The target was an RNase H-like domain-containing protein of reverse transcriptase/retrotransposon origin from the rust fungus Austropuccinia psidii MF-1, possibly just one domain of it. Its site consisted mainly of strands rich in hydrophobic side chains, with loops and a helical stretch alongside.

Target sequence: MKISLKKCNFGFEELKALRNVVIGLTLGIDKNKVAAVLLKPIPQNKKEMMSFLGFESYYRQHLKDFAILAKSLYRICDQQTVFEMTQERIKAYEKIKKALTEAPLLIMPDWNIPFKLYIDSCGDGLGAALHQVQIIDDTPTEGLVCYISRQIKPTEARYGASQVLVFGMGT

Starting minibinder, 63 residues: MELTKEQKEMRDFASGILIIVELVMRGADDKVIDEIIEESKNPKAKKALKELKEKMKELVKNN

Structure prediction before any mutation:
């Protein structure tokens, strides 16, 4: 199958893959499954690493910068890559496990008020946090709705700055 | 683990946000971005995603 790509066009399969990135999102944390992951030894082969990454991706909305942290770990699962837990990969693995233990509670979104999107694109990654300011006990309270992240290919990486956008109802 | 209707809508919204941000940053054609937005089944999410597209385009233009 041949796919022709141009600057302003994605292939249809690439757009589907981007949409499927959030298939593993959950709005809740399964504490028993989290505990089981924390006790597992470091992956020893590609199959174990794929299992770990699949499980962690299931909780990615709770995990800041997951796609960026997992970049080197996903590369180890490439069929052409020899499995090797380098120091870089060990650090990435430990950071992802730590992020799971430190995962914040998520608020339920209110579609009738605006969202705040914090965007941080740097290096070879895009990270974002979606927030809302809700009135709780007469006090404006900013809460996290979810984390969003993606690896950016080197030819796509153009920005290294933090940005904040407000959008949605009531803007 | 089964997702509620509300959880599925939020998942789709989060996916839309990520896709729009990246597509605008890559200079994708508006038609491609608009097709993604029109796939949203929640009218409030669709309206929010349209607004996000415009704000992202303005952000990219100024940088």
């Amino acid at each position: 199958m041949k796919i022709s790509l141009k600057k302003c066009n994605f292939g249809f399969e690439e757009l589907k893959a981007l949409r499927n990135v959030v298939i593993g999102l959950t709005l809740g944390i399964d504490k028993n499954k989290v505990a089981a992951v924390l006790l597992k030894p470091i992956p020893q082969n590609k199959k174990e690493m794929m299992s770990f990454l699949g499980f962690e991706s299931y909780y990615r909305q709770h995990l800041k910068d997951f796609a960026i942290l997992a970049k080197s770990l996903y590369r180890i699962c490439d069929q052409q890559t020899v499995f090797e837990m380098t120091q870089e990969r060990i650090k990435a693995y430990e950071k992802i496990k730590k992020a799971l233990t430190e995962a914040p509670l998520l608020i339920m979104p209110d579609w009738n008020i605006p969202f705040k999107l914090y965007i941080d694109s740097c290096g070879d990654g895009l990270g974002a946090a979606l927030h809302q300011v809700q009135i709780i006990d007469d006090t404006p309270t900013e809460g996290l709705v979810c984390y969003i992240s993606r690896q950016i290919k080197p030819t796509e990486a153009r920005y290294g700055a933090s940005q904040v956008l407000v959008f949605g109802m009531g803007t | 683990m089964e997702l509620t209707k509300e959880q599925k809508e939020m998942r789709d919204f989060a996916s839309g946000i990520l896709i729009i941000v990246e597509l605008v940053m890559r200079g994708a054609d508006d038609k491609v971005i608009d097709e993604i937005i029109e796939e949203s089944k929640n009218p409030k999410a669709k309206k929010a995603l349209k607004e996000l597209k415009e704000k992202m385009k303005e952000l990219v233009k100024n940088n």

The binder faced the site with its first and third helices. Below, positions always refer to the binder, while names such as W111 denote target residues unless marked otherwise. Each mutant was built on, and compared with, the incumbent, the best design so far. Structures and outcomes were computed rather than measured, each effect reflecting how a predictive model rated the interface.

The first mutant combined M to S at position 10 with K to E at position 47. The methionine had rested against the target's L27, P109 and V145, and the lysine against M169. Predicted binding was reduced. Serine kept only P109, glutamate found no lasting partner, and the binder shifted. Lost hydrophobic contact was a plausible cause, though either substitution could have contributed.

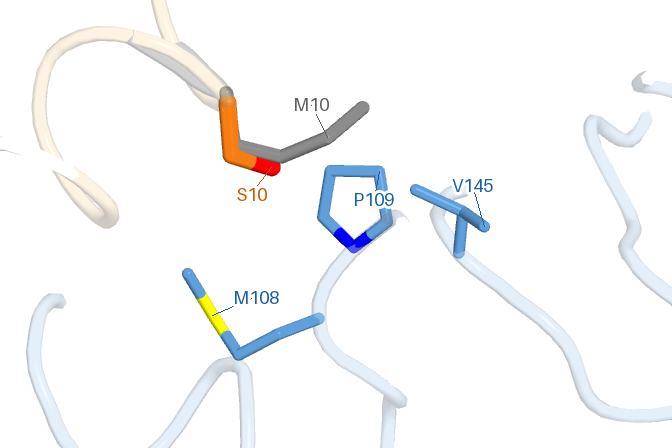
M to S at position 10 near M108, P109 and V145, with the old binder overlaid on the new pose (old side chain gray, new orange, target residues blue). Only one of the repeated predictions is pictured each time, with dashes for its possible hydrogen bonds; the text goes by what most predictions agree on, which may be fewer bonds.

Next came F to M at position 13 and E to I at position 22. The phenylalanine had sat among W111, F115, L130 and F167, while the glutamate formed a salt bridge with R150. This mutant scored below the incumbent. Methionine missed L130, and isoleucine touched R150 without pairing with its charge. A flexible chain probably filled the largely aromatic pocket less well than a ring.

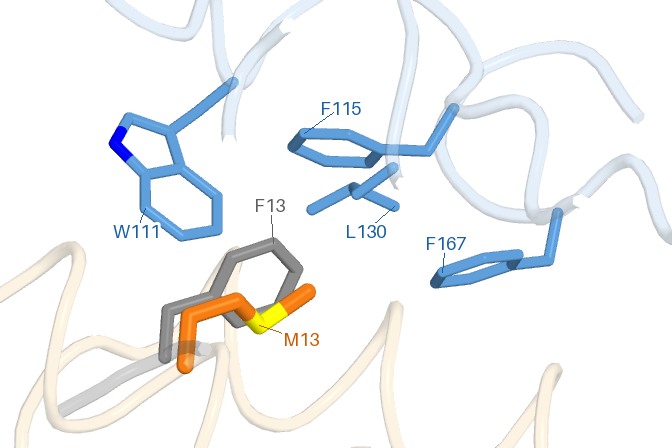
F to M at position 13, among the target's W111, F115, L130 and F167.

Toward the binder's end, M to Y at position 56 accompanied N to Q at position 63. The original residues had touched L165 and Y159, respectively. Predicted binding was improved, and both substitutions were carried forward. Tyrosine retained L165, reached I119 and hydrogen-bonded to Q163, while glutamine stayed on Y159. The tyrosine's ring and hydroxyl offered the likelier explanation, although it was not tested alone.

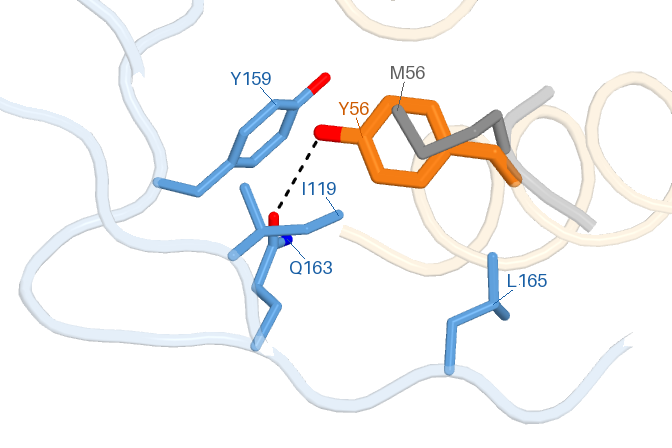
M to Y at position 56, with the target's I119, Y159, Q163 and L165.

Another mutant carried F to Y at position 13, in the pocket of W111, F115, L130 and F167, and A to Y at position 45, where alanine had touched W111. It came out far behind in the prediction. The binder could not be placed reliably, so its new contacts were unknown. A buried hydroxyl or crowding near W111 remained only conjectures.

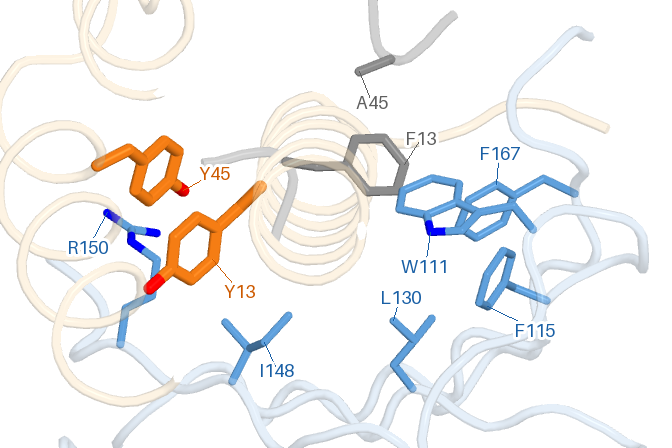
F to Y at position 13 and A to Y at position 45, with target residues including W111, F115, L130 and F167.

L to F at position 18 was paired with A to Y at position 48. The leucine had lain across L126, I148, S149 and R150, and the alanine against F167. Predicted binding was greatly reduced. Yet phenylalanine kept the same neighbors, and tyrosine met W111, F115, F167 and G168 while hydrogen-bonding to the backbone of W111 and I113. These contacts did not explain the loss; perhaps one or both rings fitted only with strain.

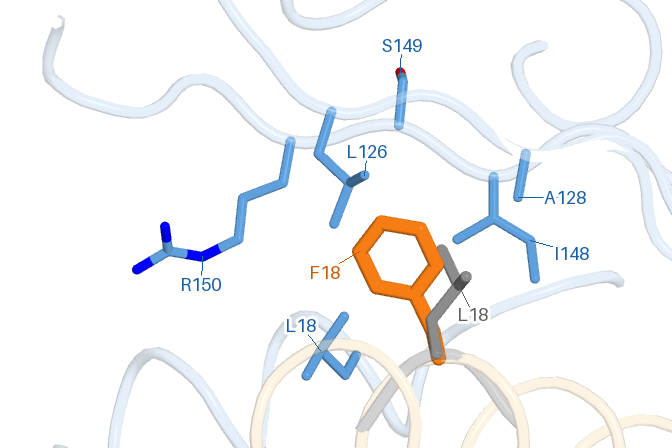
L to F at position 18 near the target's L126, I148, S149 and R150, with the old binder overlaid on the new pose.

The following substitutions were R to I at position 26, where arginine had hydrogen-bonded to the K153 backbone, and L to F at position 52, where leucine had touched F167. The pair scored below the incumbent. Phenylalanine added L117 and L165, but isoleucine merely grazed E156, and the binder's L18 and V21 lost some contacts. Weaker anchoring of the first helix may have outweighed the extra packing.

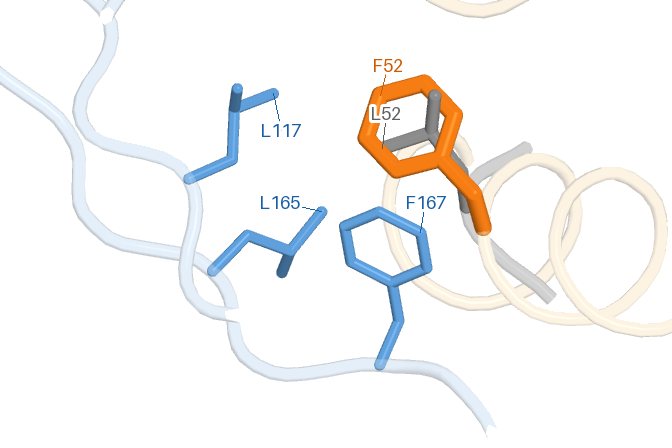
L to F at position 52, beside the target's L117, L165 and F167.

On the third helix, K to M at position 47 and L to S at position 59 replaced residues that had leaned on M169 and Q163, respectively. Predicted binding was essentially unchanged, and the incumbent stayed. Methionine only brushed M169, while serine hydrogen-bonded to Q163, possibly making up for the leucine's lost packing.

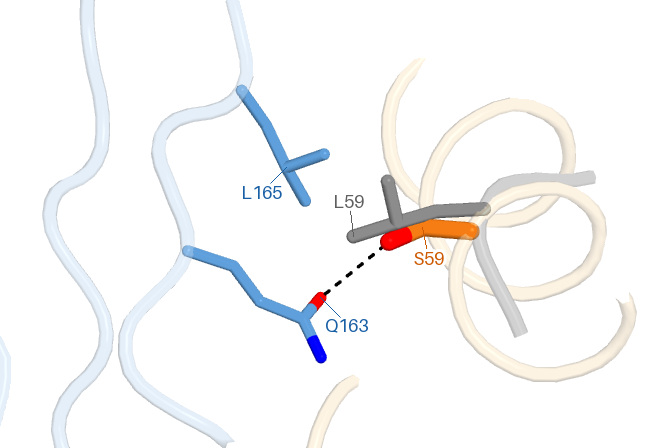
L to S at position 59, with the target's Q163 and L165.

K to M at position 47, beside M169, was also tried with K to Q at position 55, whose lysine had lain along L165 and F167 and hydrogen-bonded to the V166 backbone. The mutant scored about level and was not adopted. Methionine had no persistent contact, and glutamine scarcely reached the lysine's partners, suggesting that neither lysine carried much of the interface.

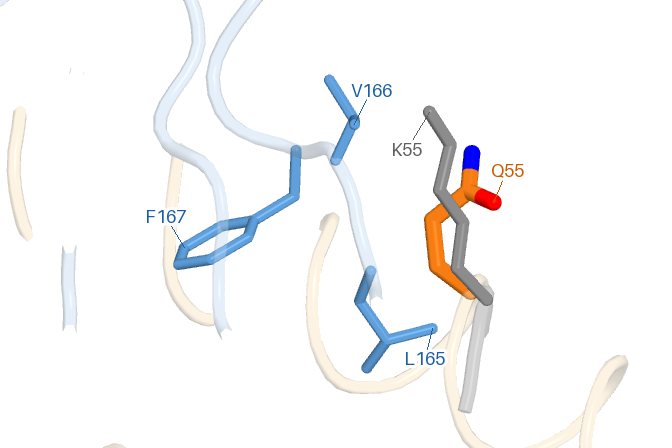
K to Q at position 55, with the target's L165, V166 and F167.

Back on the first helix came L to M at position 18 and E to G at position 22. Leucine had covered L126 and I148 through R150; glutamate had paired with R150 and touched I152. Predicted binding was about the same, so the incumbent remained. Methionine preserved the leucine's contacts, presumably by adapting its flexible chain. Glycine gave up the salt bridge, which appeared dispensable here.

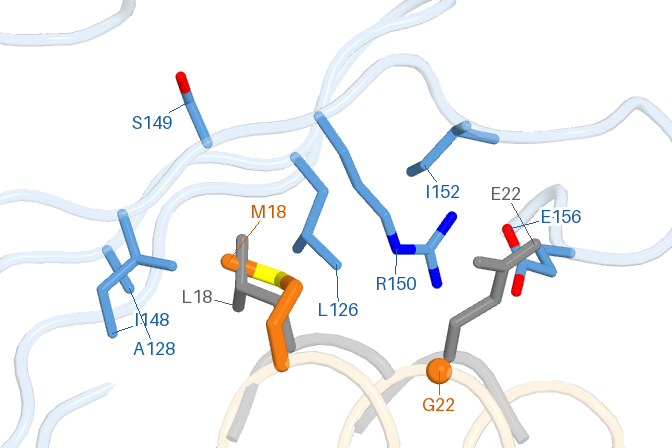
L to M at position 18 and E to G at position 22, near the target's L126, I148, R150 and I152.

I to S at position 17 was combined with Q to I at position 63. The original isoleucine had nestled among L117, L130, I148 and F167, and the glutamine against Y159. This design came out behind in the prediction. Serine hardly reached L117 and F167, and the new isoleucine only skimmed Q163. A small polar residue probably left the hydrophobic patch at position 17 poorly filled.

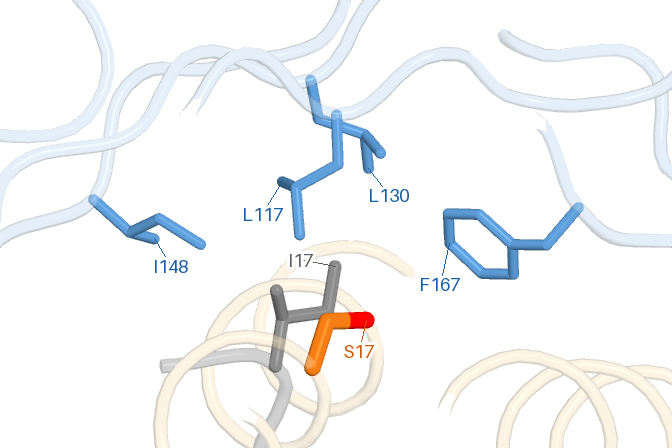
I to S at position 17, among the target's L117, L130, I148 and F167.

Then came F to A at position 13 and Y to G at position 56. One ring had occupied the pocket by W111 and F115, while the other had engaged I119, L165 and Q163. The mutant scored far below the incumbent. Alanine retained only W111, glycine made slight contact with L165, and the binder moved. Removing both rings likely deprived each helix of an anchor.

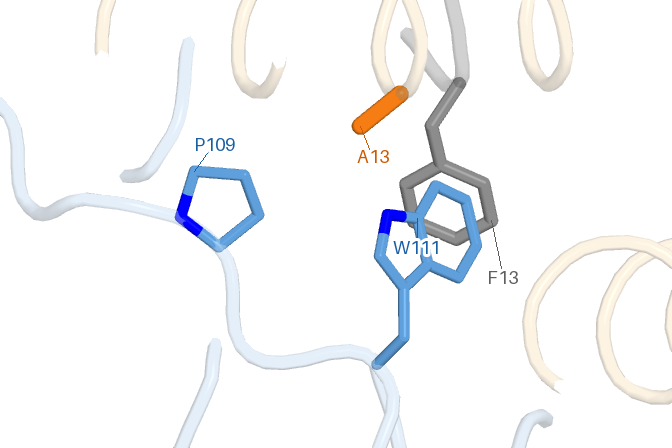
F to A at position 13 near the target's P109 and W111, with the old binder overlaid on the new pose.

M to L at position 1 went with A to I at position 48. Methionine had touched Y58, and alanine F167. The pair came out ahead in the prediction and became the incumbent. Leucine stayed on Y58, while isoleucine spread over W111, F115, F167 and G168. Tyrosine had reached those residues too, so any benefit at position 48 probably lay in the fit of a smaller, nonpolar side chain.

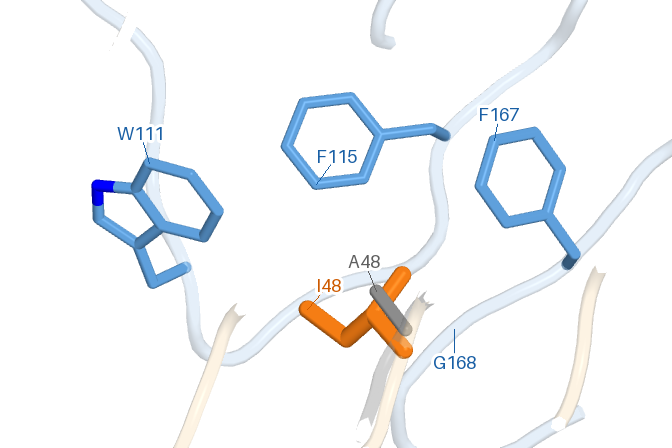
A to I at position 48, with the target's W111, F115, F167 and G168.

The next mutant had I to D at position 19 and E to N at position 51. Isoleucine had only grazed R150; glutamate had touched F167 and G168 and hydrogen-bonded to the latter's backbone. Predicted binding was improved, and both substitutions were kept. Aspartate formed a salt bridge with R150, while asparagine retained the G168 bond and added one to T171. The binder's R11 also gained a hydrogen bond to the Y58 backbone. Better polar pairing on either helix could have accounted for the gain.

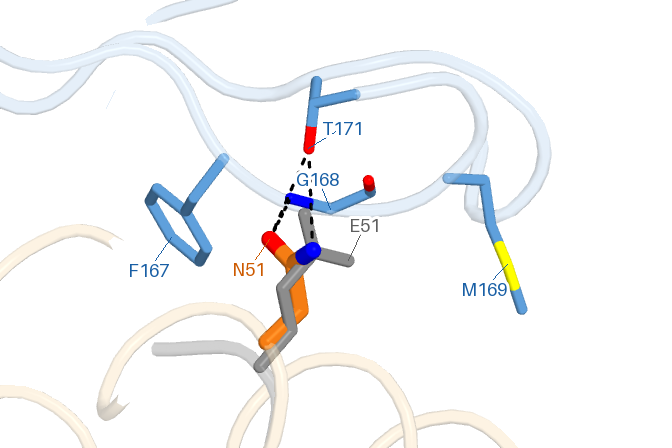
E to N at position 51, with the target's F167, G168, M169 and T171.

E to Q at position 6, which had lacked a regular partner, was tested with F to N at position 13, still among W111, F115, L130 and F167. The result scored below the incumbent. Glutamine brushed M108, and asparagine held only W111. A short polar amide seemed a poor match for this nonpolar pocket.

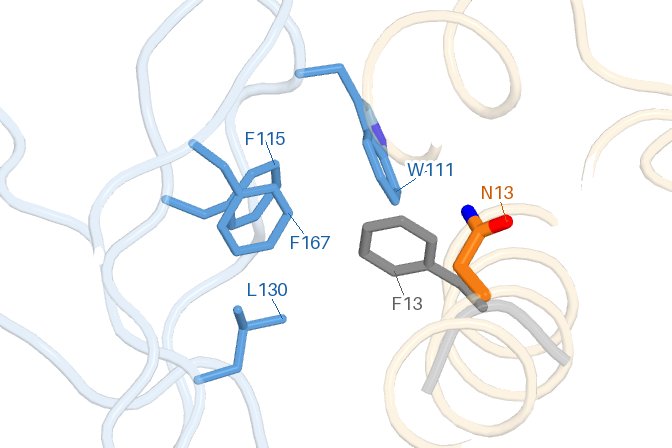
F to N at position 13, among the target's W111, F115, L130 and F167.

Adjacent residues changed in I to M at position 17 and L to H at position 18. Isoleucine had contacted L117, L130, I148 and F167, and leucine L126 and I148 through R150. Predicted binding was sharply reduced. Methionine lost L117 and I148, while histidine lost L126 but hydrogen-bonded to the backbone of S149 and R150. Those bonds apparently could not repay the lost hydrophobic packing.

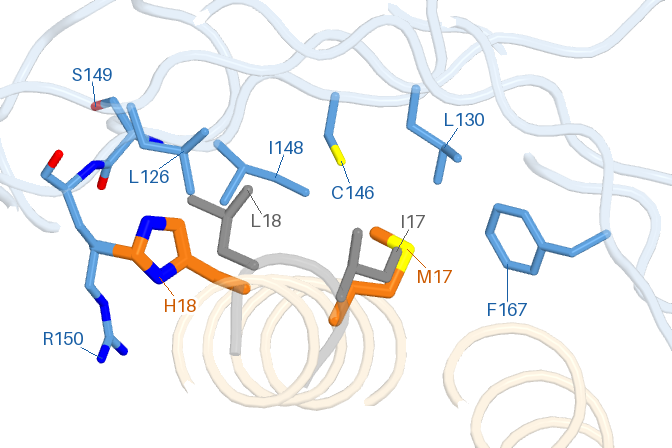
I to M at position 17 and L to H at position 18, near the target's L126, L130, I148, S149, R150 and F167.

The same residues, spanning the surface from L117 and F167 to L126 and R150, were replaced through I to W at position 17 and L to I at position 18. This mutant finished far behind in the prediction. Tryptophan reached F115, L165 and V166 but left I148, isoleucine traded S149 and R150 for L117 and I119, and hydrogen bonds to Y58 and R150 disappeared as the binder shifted. The altered shapes probably pushed the helix out of its seat.

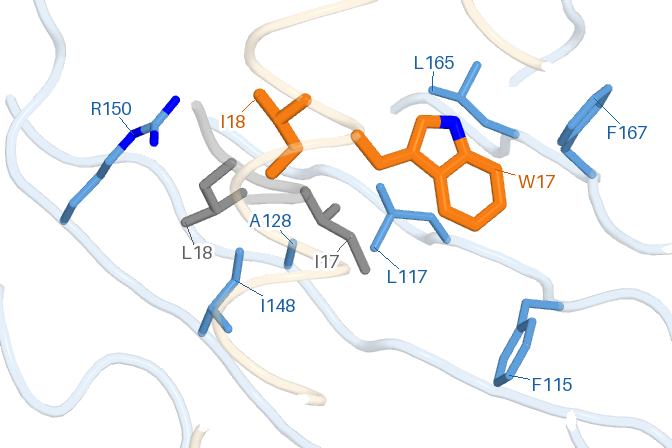
I to W at position 17 and L to I at position 18, near the target's F115, L117, I148, R150, L165 and F167.

The best design overall therefore carried M to L at position 1, I to D at position 19, A to I at position 48, E to N at position 51, M to Y at position 56 and N to Q at position 63. It scored far above the start, with a confidently predicted interface.

Final sequence: LELTKEQKEMRDFASGILDIVELVMRGADDKVIDEIIEESKNPKAKKILKNLKEKYKELVKNQ

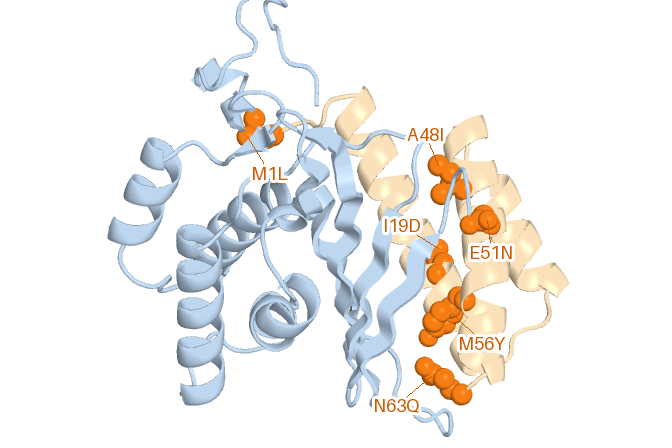
The final complex, with the target pale blue, the binder pale orange and side chains that differ from the start as orange spheres.

Because substitutions came in pairs, preferences at single positions remained inferences. The predictions favored a closely fitted hydrophobic core on the binder's first helix: phenylalanine at position 13 against the target's W111, F115, L130 and F167, isoleucine at position 17 against L117 and I148, and leucine or methionine at position 18 against L126. On the third helix, they favored a medium-sized aliphatic residue at position 48 and tyrosine at position 56, reaching I119, L165 and Q163.

Around that core, the predictions favored short polar partners, with aspartate at position 19 facing R150 and asparagine at position 51 facing G168 and T171. Positions 22, 47, 55 and 59 tolerated some change. The changes to avoid, by these predictions, were shrinking or adding polarity at positions 10, 13 and 17, stripping the side chain from position 56, and introducing rings at positions 17, 18, 45, 48 and perhaps 52, even where a ring touched more of the target.